Scientist: The target is a LytR/AlgR family response regulator transcription factor from an unclassified Algoriphagus, possibly just one domain of it: MDNKKANTSAIHNNLFIRENGCLIKIKIDEIEFINTEDVNLKIYLKSKQYTLRNPVKDLMRKLPENQFKKVHKFYIVNLKNIETIKRTEIKINRVIIPLSRHYYNEISTSIKKQTISRNQIQ

The starting design is a 69-residue minibinder: NSERRREARAAVRRVRAKFIAAAREPDSGRRKRLASKVRDEFFRLMRKYGDNEALRALDREFIEFFFGD

Co-folded model of the target and the binder:
């Protein structure tokens, strides 16, 4: 029977996009954030960026569930690369990404299980 | 260090000049292309120099001016 995790380990971290007529391989874990201000999506990695002409929904379908979250009208972040989360901002690779209150509530809930609390002295 | 901070301020001034030029561009198509280039440079600068108040201010102004709806 198909082991859904075993086969994905061979290609699980790869995304192929078309830019300027070339197929480009992108390591999914290296994606830091995606900017959607422009009609063309900008995918930012540590030291380079790529332009994708597809709708954002097409890109999101190819990404692992629950690894990428919308945090602002124009920003989607890779949760694996978040350095800090504050009420109004997220930091990734020294970049400050604005965080809308609506999305703060959603992201706070989604990471609650992975959050180490201070002693609960109220 | 003071030399790194001076370099950052100079770089931010250059990006701000490009932001102003993009904001003054009357053709909406060209303005959008100029704004996109400003954003690429803005993120490059933030990665290079890190968080600073001038870059935060530029980000807020840029978003409000070009995409604040």
């Amino acid at each position: 029977m198909d082991n859904k995790k075993a086969n994905t380990s061979a290609i699980h971290n790869n995304l192929f996009i078309r830019e300027n007529g070339c197929l480009i391989k992108i390591k999914i874990d290296e994606i830091e954030f995606i900017n959607t201000e422009d009609v063309n999506l900008k995918i930012y990695l540590k030291s380079k960026q790529y332009t994708l002409r597809n709708p954002v929904k097409d890109l999101m379908r190819k990404l692992p569930e629950n690894q990428f979250k919308k945090v602002h009208k124009f920003y989607i972040v890779n949760l694996k690369n978040i350095e800090t989360i504050k009420r109004t901002e997220i930091k990734i690779n020294r970049v400050i990404i604005p965080l809308s209150r609506h999305y703060y509530n959603e992201i706070s809930t989604s990471i609650k299980k992975q959050t180490i609390s201070r002693n609960q002295i109220q | 260090n003071s030399e790194r901070r001076r370099e950052a301020r100079a770089a931010v001034r250059r990006v701000r000049a490009k932001f102003i030029a993009a904001a003054r561009e009357p053709d909406s198509g060209r303005r959008k292309r100029l704004a996109s280039k400003v954003r690429d440079e803005f993120f490059r600068l933030m990665r290079k120099y890190g968080d600073n108040e001038a870059l935060r201010a530029l980000d807020r102004e840029f978003i409000e001016f070009f995409f604040g709806d």

Where do they meet?

Colleague: Mostly on the target's strands and adjoining loops. The binder's second helix lies against target Phe33, Tyr44, Tyr75 and Val95, with salt bridges to Glu32, Glu37 and Lys42. Its third helix reaches target Glu89, Ile96 and Phe74. All the structures and binding outcomes here are computed estimates, and none has been measured.

Scientist: What does p.Lys32Arg do to the binder?

Colleague: It is predicted to impair binding. Lys32, in the second helix, only grazes target Asp38, and with arginine the complex cannot be placed reliably. The charge is unchanged, and so faint a contact doesn't explain the result.

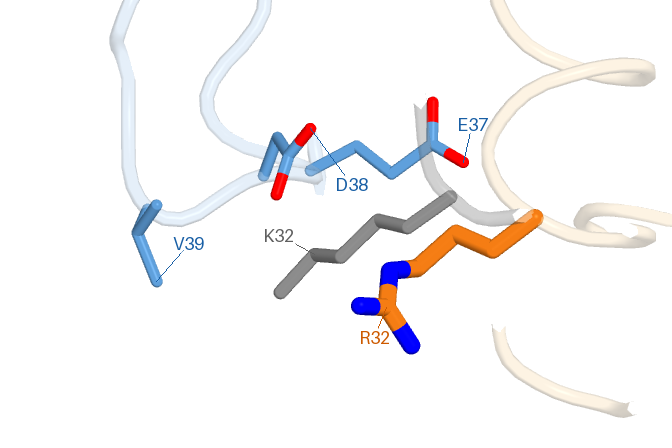
The p.Lys32Arg replacement near target Glu37, Asp38 and Val39, with the old side chain gray, the new one orange and target residues blue. Here and below, any dashes link polar atoms that lie close in one sampled model; the text goes by what most predictions agree on, which may be fewer bonds.

Scientist: And p.Ser36Arg + p.Arg56Ala?

Colleague: That variant underperforms in silico, with no dependable binding geometry. Ser36, in the second helix, hydrogen-bonds to target Lys42, so arginine there could bring like charges together. Arg56, in the third, pairs with target Glu89 and rests against Ile96, which alanine is probably too short to do. Either replacement could be responsible.

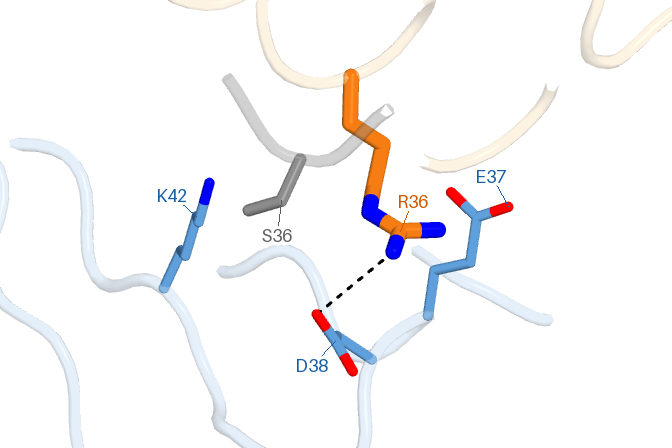
The p.Ser36Arg replacement with target Glu37, Asp38 and Lys42.

Scientist: What about p.Arg47Val?

Colleague: It is a poorer predicted binder, and its placement is uncertain. From the second helix, Arg47 forms a salt bridge with target Glu32, hydrogen-bonds to the Leu45 backbone and lies against Asn93 and Val95. Valine presumably lacks the reach and polar tip for that.

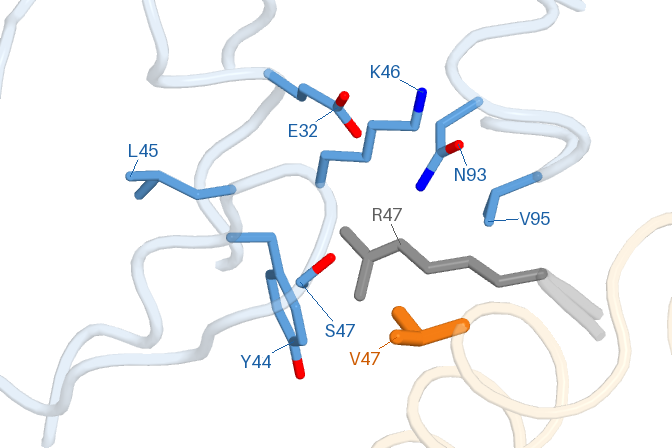
The p.Arg47Val replacement with target Glu32, Leu45, Asn93 and Val95.

Scientist: How does p.Lys32Val + p.Asp40Glu fare?

Colleague: The pair is predicted to impair binding, and no reliable complex emerges. Valine removes the charge near target Asp38. Asp40, in the second helix, bridges to target Lys42 and hydrogen-bonds to Tyr44, and the longer glutamate may fit that spacing poorly. Their effects can't be separated.

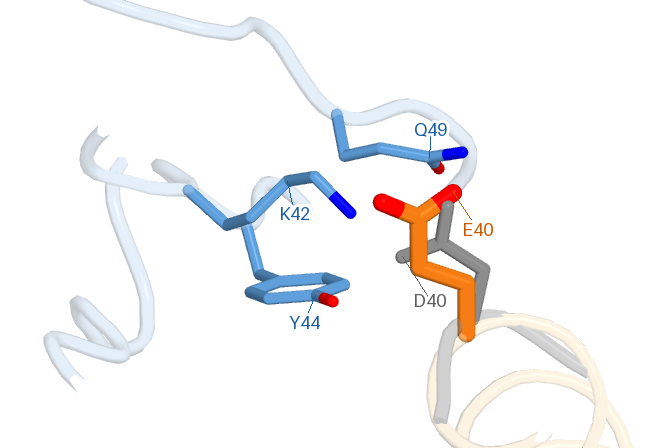
The p.Asp40Glu replacement laid onto the earlier design's pose, with target Lys42, Tyr44 and Gln49.

Scientist: And p.Arg56Trp?

Colleague: It underperforms in silico, again without a trustworthy placement, so the starting design remains the best so far. Tryptophan could in principle cover target Ile96, but like alanine it cannot form a salt bridge with Glu89, which may be what matters.

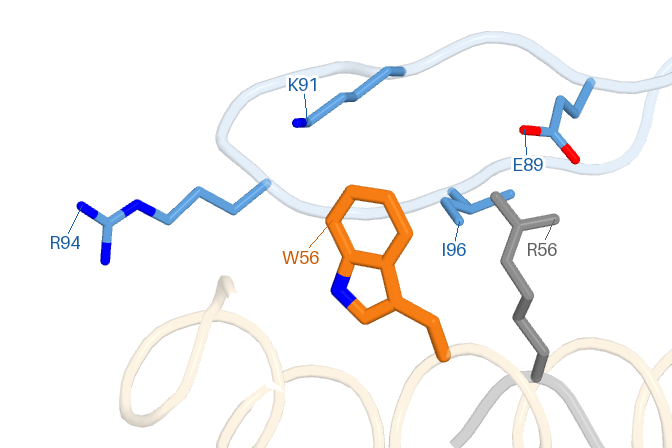
The p.Arg56Trp replacement with target Glu89, Lys91, Arg94 and Ile96.

Scientist: What happens with p.Asp51Glu?

Colleague: It is a better predicted binder and becomes the best design so far. In the loop between the second and third helices, Asp51 rests against target Ile96, whereas Glu51 forms a salt bridge with Arg94. The extra methylene probably lets the charge reach a partner. Binder Ile63 also gains contact with Ile96, while Met46 loses target Val95 and Phe67 loses target Glu37.

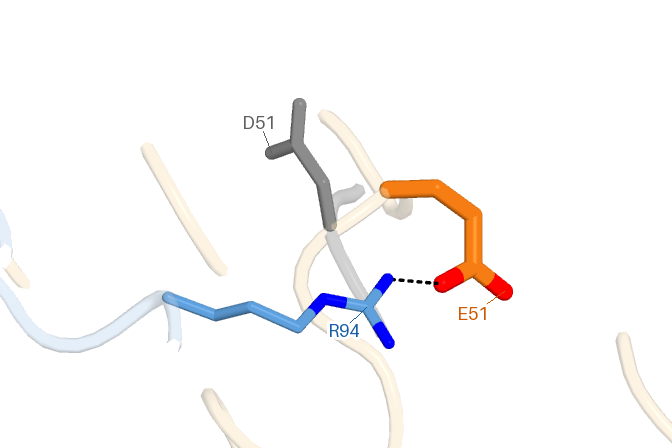
The p.Asp51Glu replacement with target Arg94, the old binder laid onto the new pose.

Scientist: What about p.Phe43Val on top of that?

Colleague: It is predicted to improve binding, and it is carried forward. Phe43, in the second helix, touches target Phe33, Tyr44, Tyr75, Val95 and Ile97. Valine gives up Tyr75 and Ile97, while binder Asp40 now nestles against target Lys42. A smaller hydrophobic side chain may let the helix seat more comfortably.

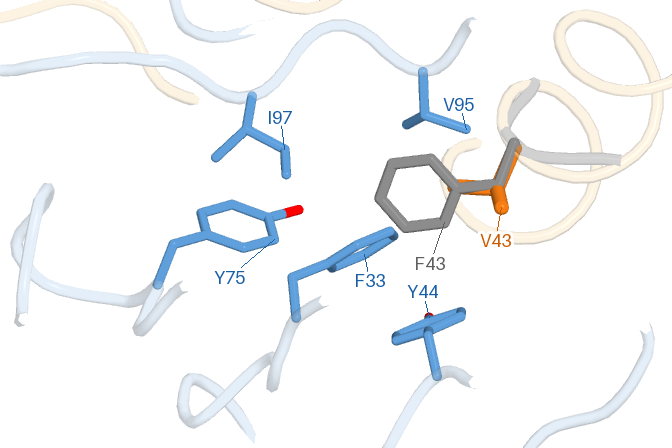
The p.Phe43Val replacement with target Phe33, Tyr44, Tyr75, Val95 and Ile97.

Scientist: And p.Arg39Met + p.Asp59Gln?

Colleague: This variant outperforms in silico, and both replacements stay. In the second helix, Arg39 was hydrogen-bonding to target Tyr75 and the Ile96 backbone, and methionine instead lies against Tyr75. In the third, Asp59 hardly reached Ile96, whereas glutamine rests on it and hydrogen-bonds to its backbone, plausibly taking over arginine's role. Binder Met46 gains contact with target Arg94, Val95 and Ile96, though Ile63 leaves Ile96. Neither replacement can take the credit alone.

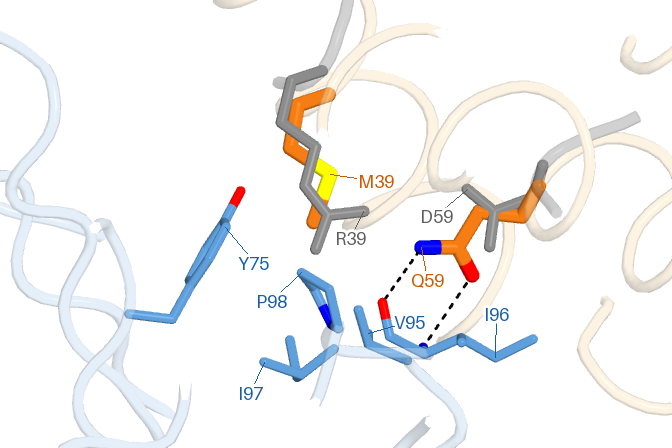
The p.Arg39Met + p.Asp59Gln replacements with target Tyr75, Val95, Ile96, Ile97 and Pro98.

Scientist: What does p.Met46Phe do?

Colleague: It makes a much poorer predicted binder. At this second-helix position, phenylalanine retains target Arg94 and Val95 but loses Ile96. Binder Glu51 also loses its salt bridge to Arg94, although binder Arg4 no longer sits near that like charge. A rigid ring probably can't follow this surface as methionine does.

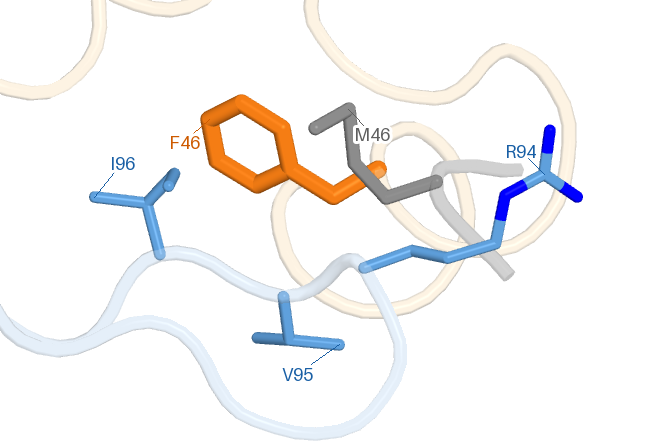
The p.Met46Phe replacement with target Arg94, Val95 and Ile96.

Scientist: How about p.Met39Gln?

Colleague: It underperforms in silico. Glutamine makes hydrogen bonds to target Tyr44 and Tyr75 in place of methionine's nonpolar contact with Tyr75. Those bonds may not repay the cost of pulling an amide out of water.

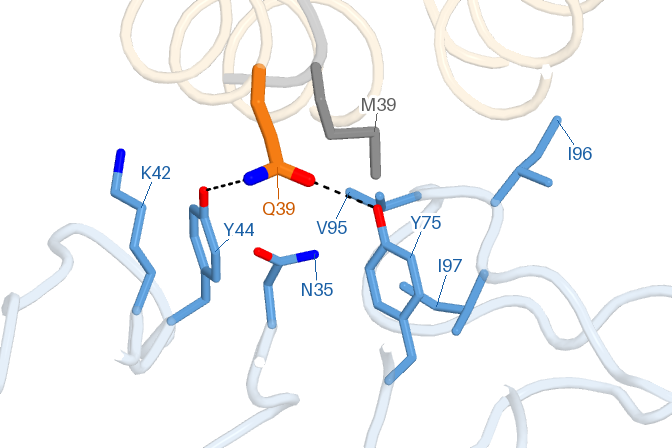
The p.Met39Gln replacement with target residues including Tyr44 and Tyr75.

Scientist: And p.Arg60Glu?

Colleague: It is predicted to impair binding severely. Arg60, in the third helix, forms a salt bridge with target Glu89 and leans on Ile96, despite the nearby positive charge of Lys86. Glutamate loses the bridge, gains none with Lys86 and only brushes Ile96. Glu89 appears to be the partner that counts.

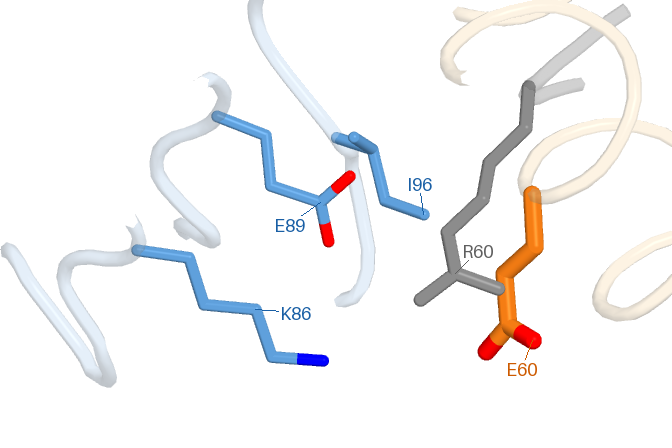
The p.Arg60Glu replacement with target Lys86, Glu89 and Ile96.

Scientist: What about p.Met39Ile?

Colleague: That is a far poorer predicted binder. Isoleucine only skims target Asn35, Glu37, Tyr44 and Tyr75, and binder Phe67 loses target Pro98. Taken with the glutamine result, this suggests that the position needs both nonpolar character and methionine's unbranched reach.

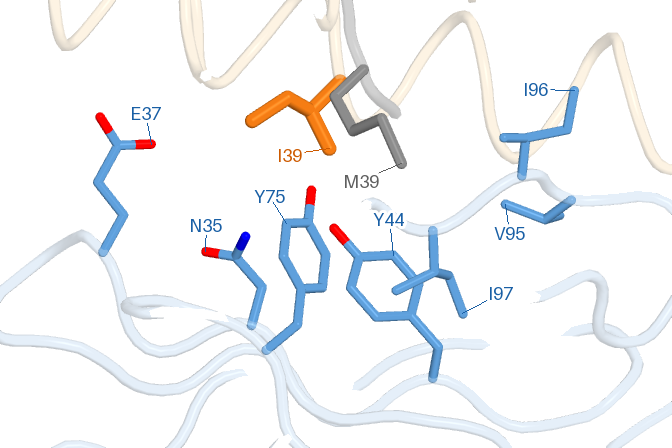
The p.Met39Ile replacement with target Asn35, Glu37, Tyr44 and Tyr75.

Scientist: How does p.Asp40Glu + p.Val43Ala do?

Colleague: It underperforms badly in silico, with no dependable arrangement of the chains. Glutamate may disturb Asp40's bonds to target Lys42, Tyr44 and Gln49, and alanine may be too small to cover Phe33, Tyr44 and Val95 as valine does. Both variants containing Glu40 fare worse, but neither isolates it.

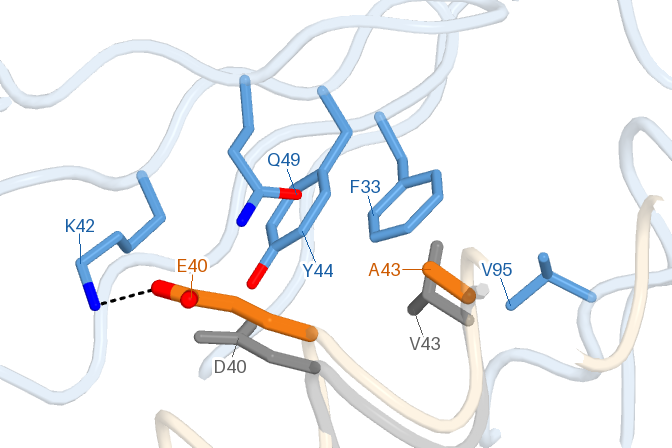
The p.Asp40Glu + p.Val43Ala replacements with target Phe33, Lys42, Tyr44, Gln49 and Val95.

Scientist: And p.Phe67Trp?

Colleague: The replacement is predicted to impair binding. Phe67, late in the third helix, sits among target His72, Phe74, Tyr75 and Pro98. Tryptophan keeps most of this, including a backbone hydrogen bond to His72, but loses Pro98, while binder Ile63 regains target Ile96. The larger ring may fit less snugly.

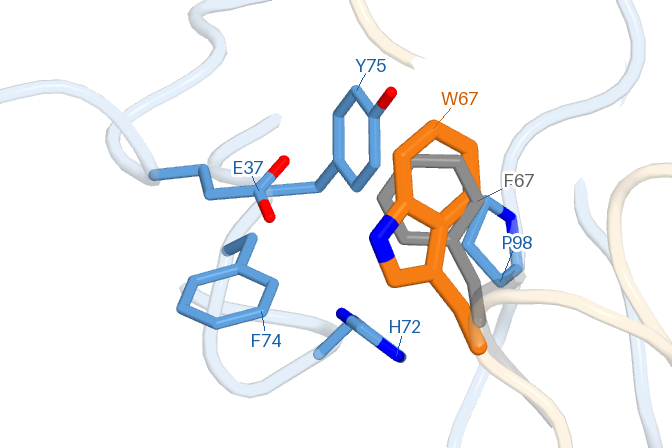
The p.Phe67Trp replacement with target His72, Phe74, Tyr75 and Pro98.

Scientist: What happens with p.Arg60Met?

Colleague: It is a much poorer predicted binder. Methionine still touches target Ile96 and removes the like charge near Lys86, but the Glu89 salt bridge is gone, and binder Met46 slips off Ile96. As with glutamate, the missing bridge is the likely cause.

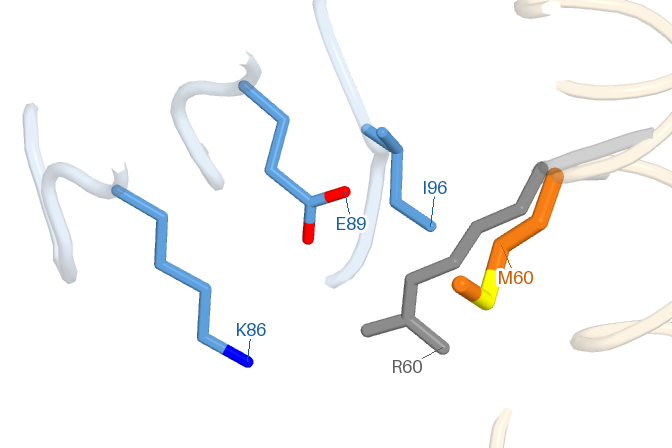
The p.Arg60Met replacement with target Lys86, Glu89 and Ile96.

Scientist: How about p.Arg47Phe?

Colleague: It underperforms in silico. The ring rests against target Lys46 and Ser47, giving up the Glu32 salt bridge and the hydrogen bonds to Leu45, Lys46 and Arg94. Binder Met39 gains target Phe33, but Met46 loses Ile96. Since valine also fares worse, arginine's polar bonds seem hard to replace with hydrophobic contact.

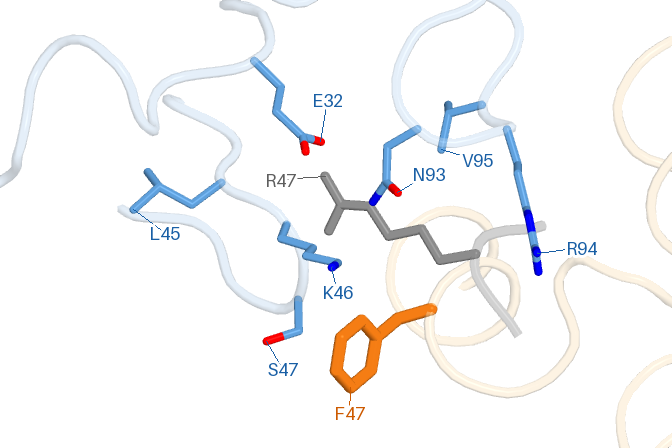
The p.Arg47Phe replacement with target Glu32, Leu45, Lys46, Ser47 and Arg94.

Scientist: And p.Ile63Val?

Colleague: It is predicted to improve binding and becomes the best design so far. Both side chains lie against target Pro98 from the third helix, so the contacts don't explain the gain.

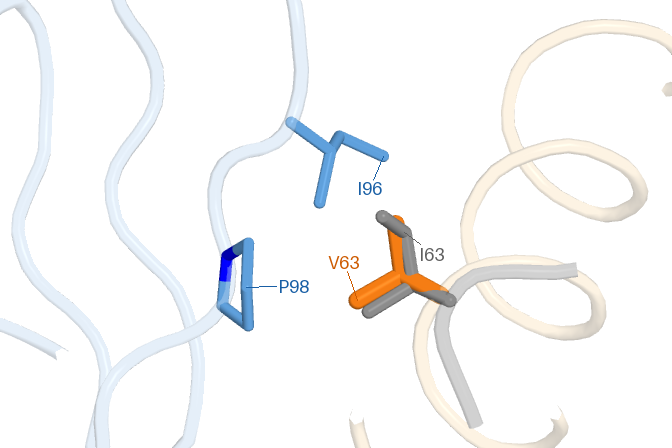
The p.Ile63Val replacement with target Ile96 and Pro98.

Scientist: What about p.Gly50Phe + p.Arg60Ile?

Colleague: The combination is predicted to impair binding greatly, and its placement is unreliable. Gly50 sits in the loop, just within reach of target Arg94, where phenylalanine could crowd the site or strain the turn. Isoleucine cannot bridge to target Glu89, in keeping with the other replacements of Arg60, but the blame can't be assigned to either alone.

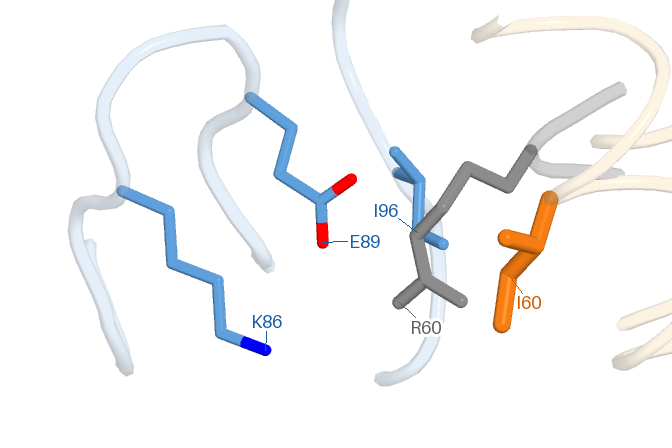
The p.Arg60Ile replacement with target Lys86, Glu89 and Ile96.

Scientist: Which design is best overall?

Colleague: The one carrying p.Arg39Met + p.Phe43Val + p.Asp51Glu + p.Asp59Gln + p.Ile63Val. It is a far better predicted binder than the start, with a confidently modelled interface: NSERRREARAAVRRVRAKFIAAAREPDSGRRKRLASKVMDEFVRLMRKYGENEALRALQREFVEFFFGD

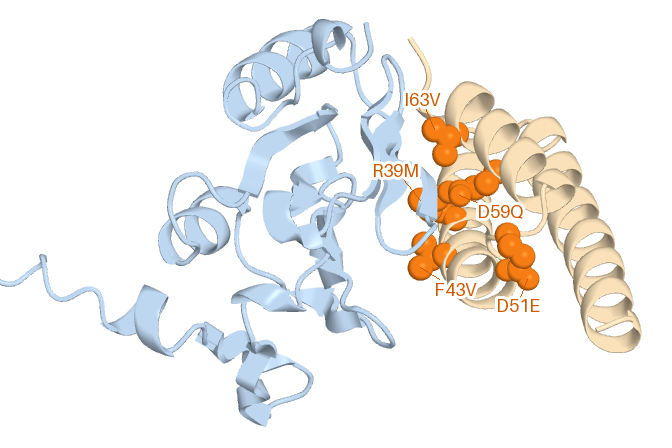
The whole final complex, with the target pale blue, the binder pale orange and the side chains that differ from the start as orange spheres.

Scientist: So what does this target want from a binder?

Colleague: The predictions favor modestly sized nonpolar side chains bordered by well-placed charges. For the nonpolar part, that means binder Met39 against target Tyr75, Val43 against Tyr44 and Val95, flexible Met46 along Arg94 to Ile96, Val63 on Pro98, and Phe67 among His72, Phe74, Tyr75 and Pro98.

Around these, they favor binder Arg47 for target Glu32 and the nearby backbone, Glu51 for Arg94, and Arg60 for Glu89. Binder Asp40 at target Lys42 and Tyr44, and Gln59 at the Ile96 backbone, also belong to the best design, though neither is tested alone. Lys32 and Arg56 look safest left unchanged.

They disfavor larger rings at binder positions 43, 46 and 67, a branched or amide side chain in place of Met39, and above all the loss of arginine's positive charge at position 60, with position 47 also sensitive to it.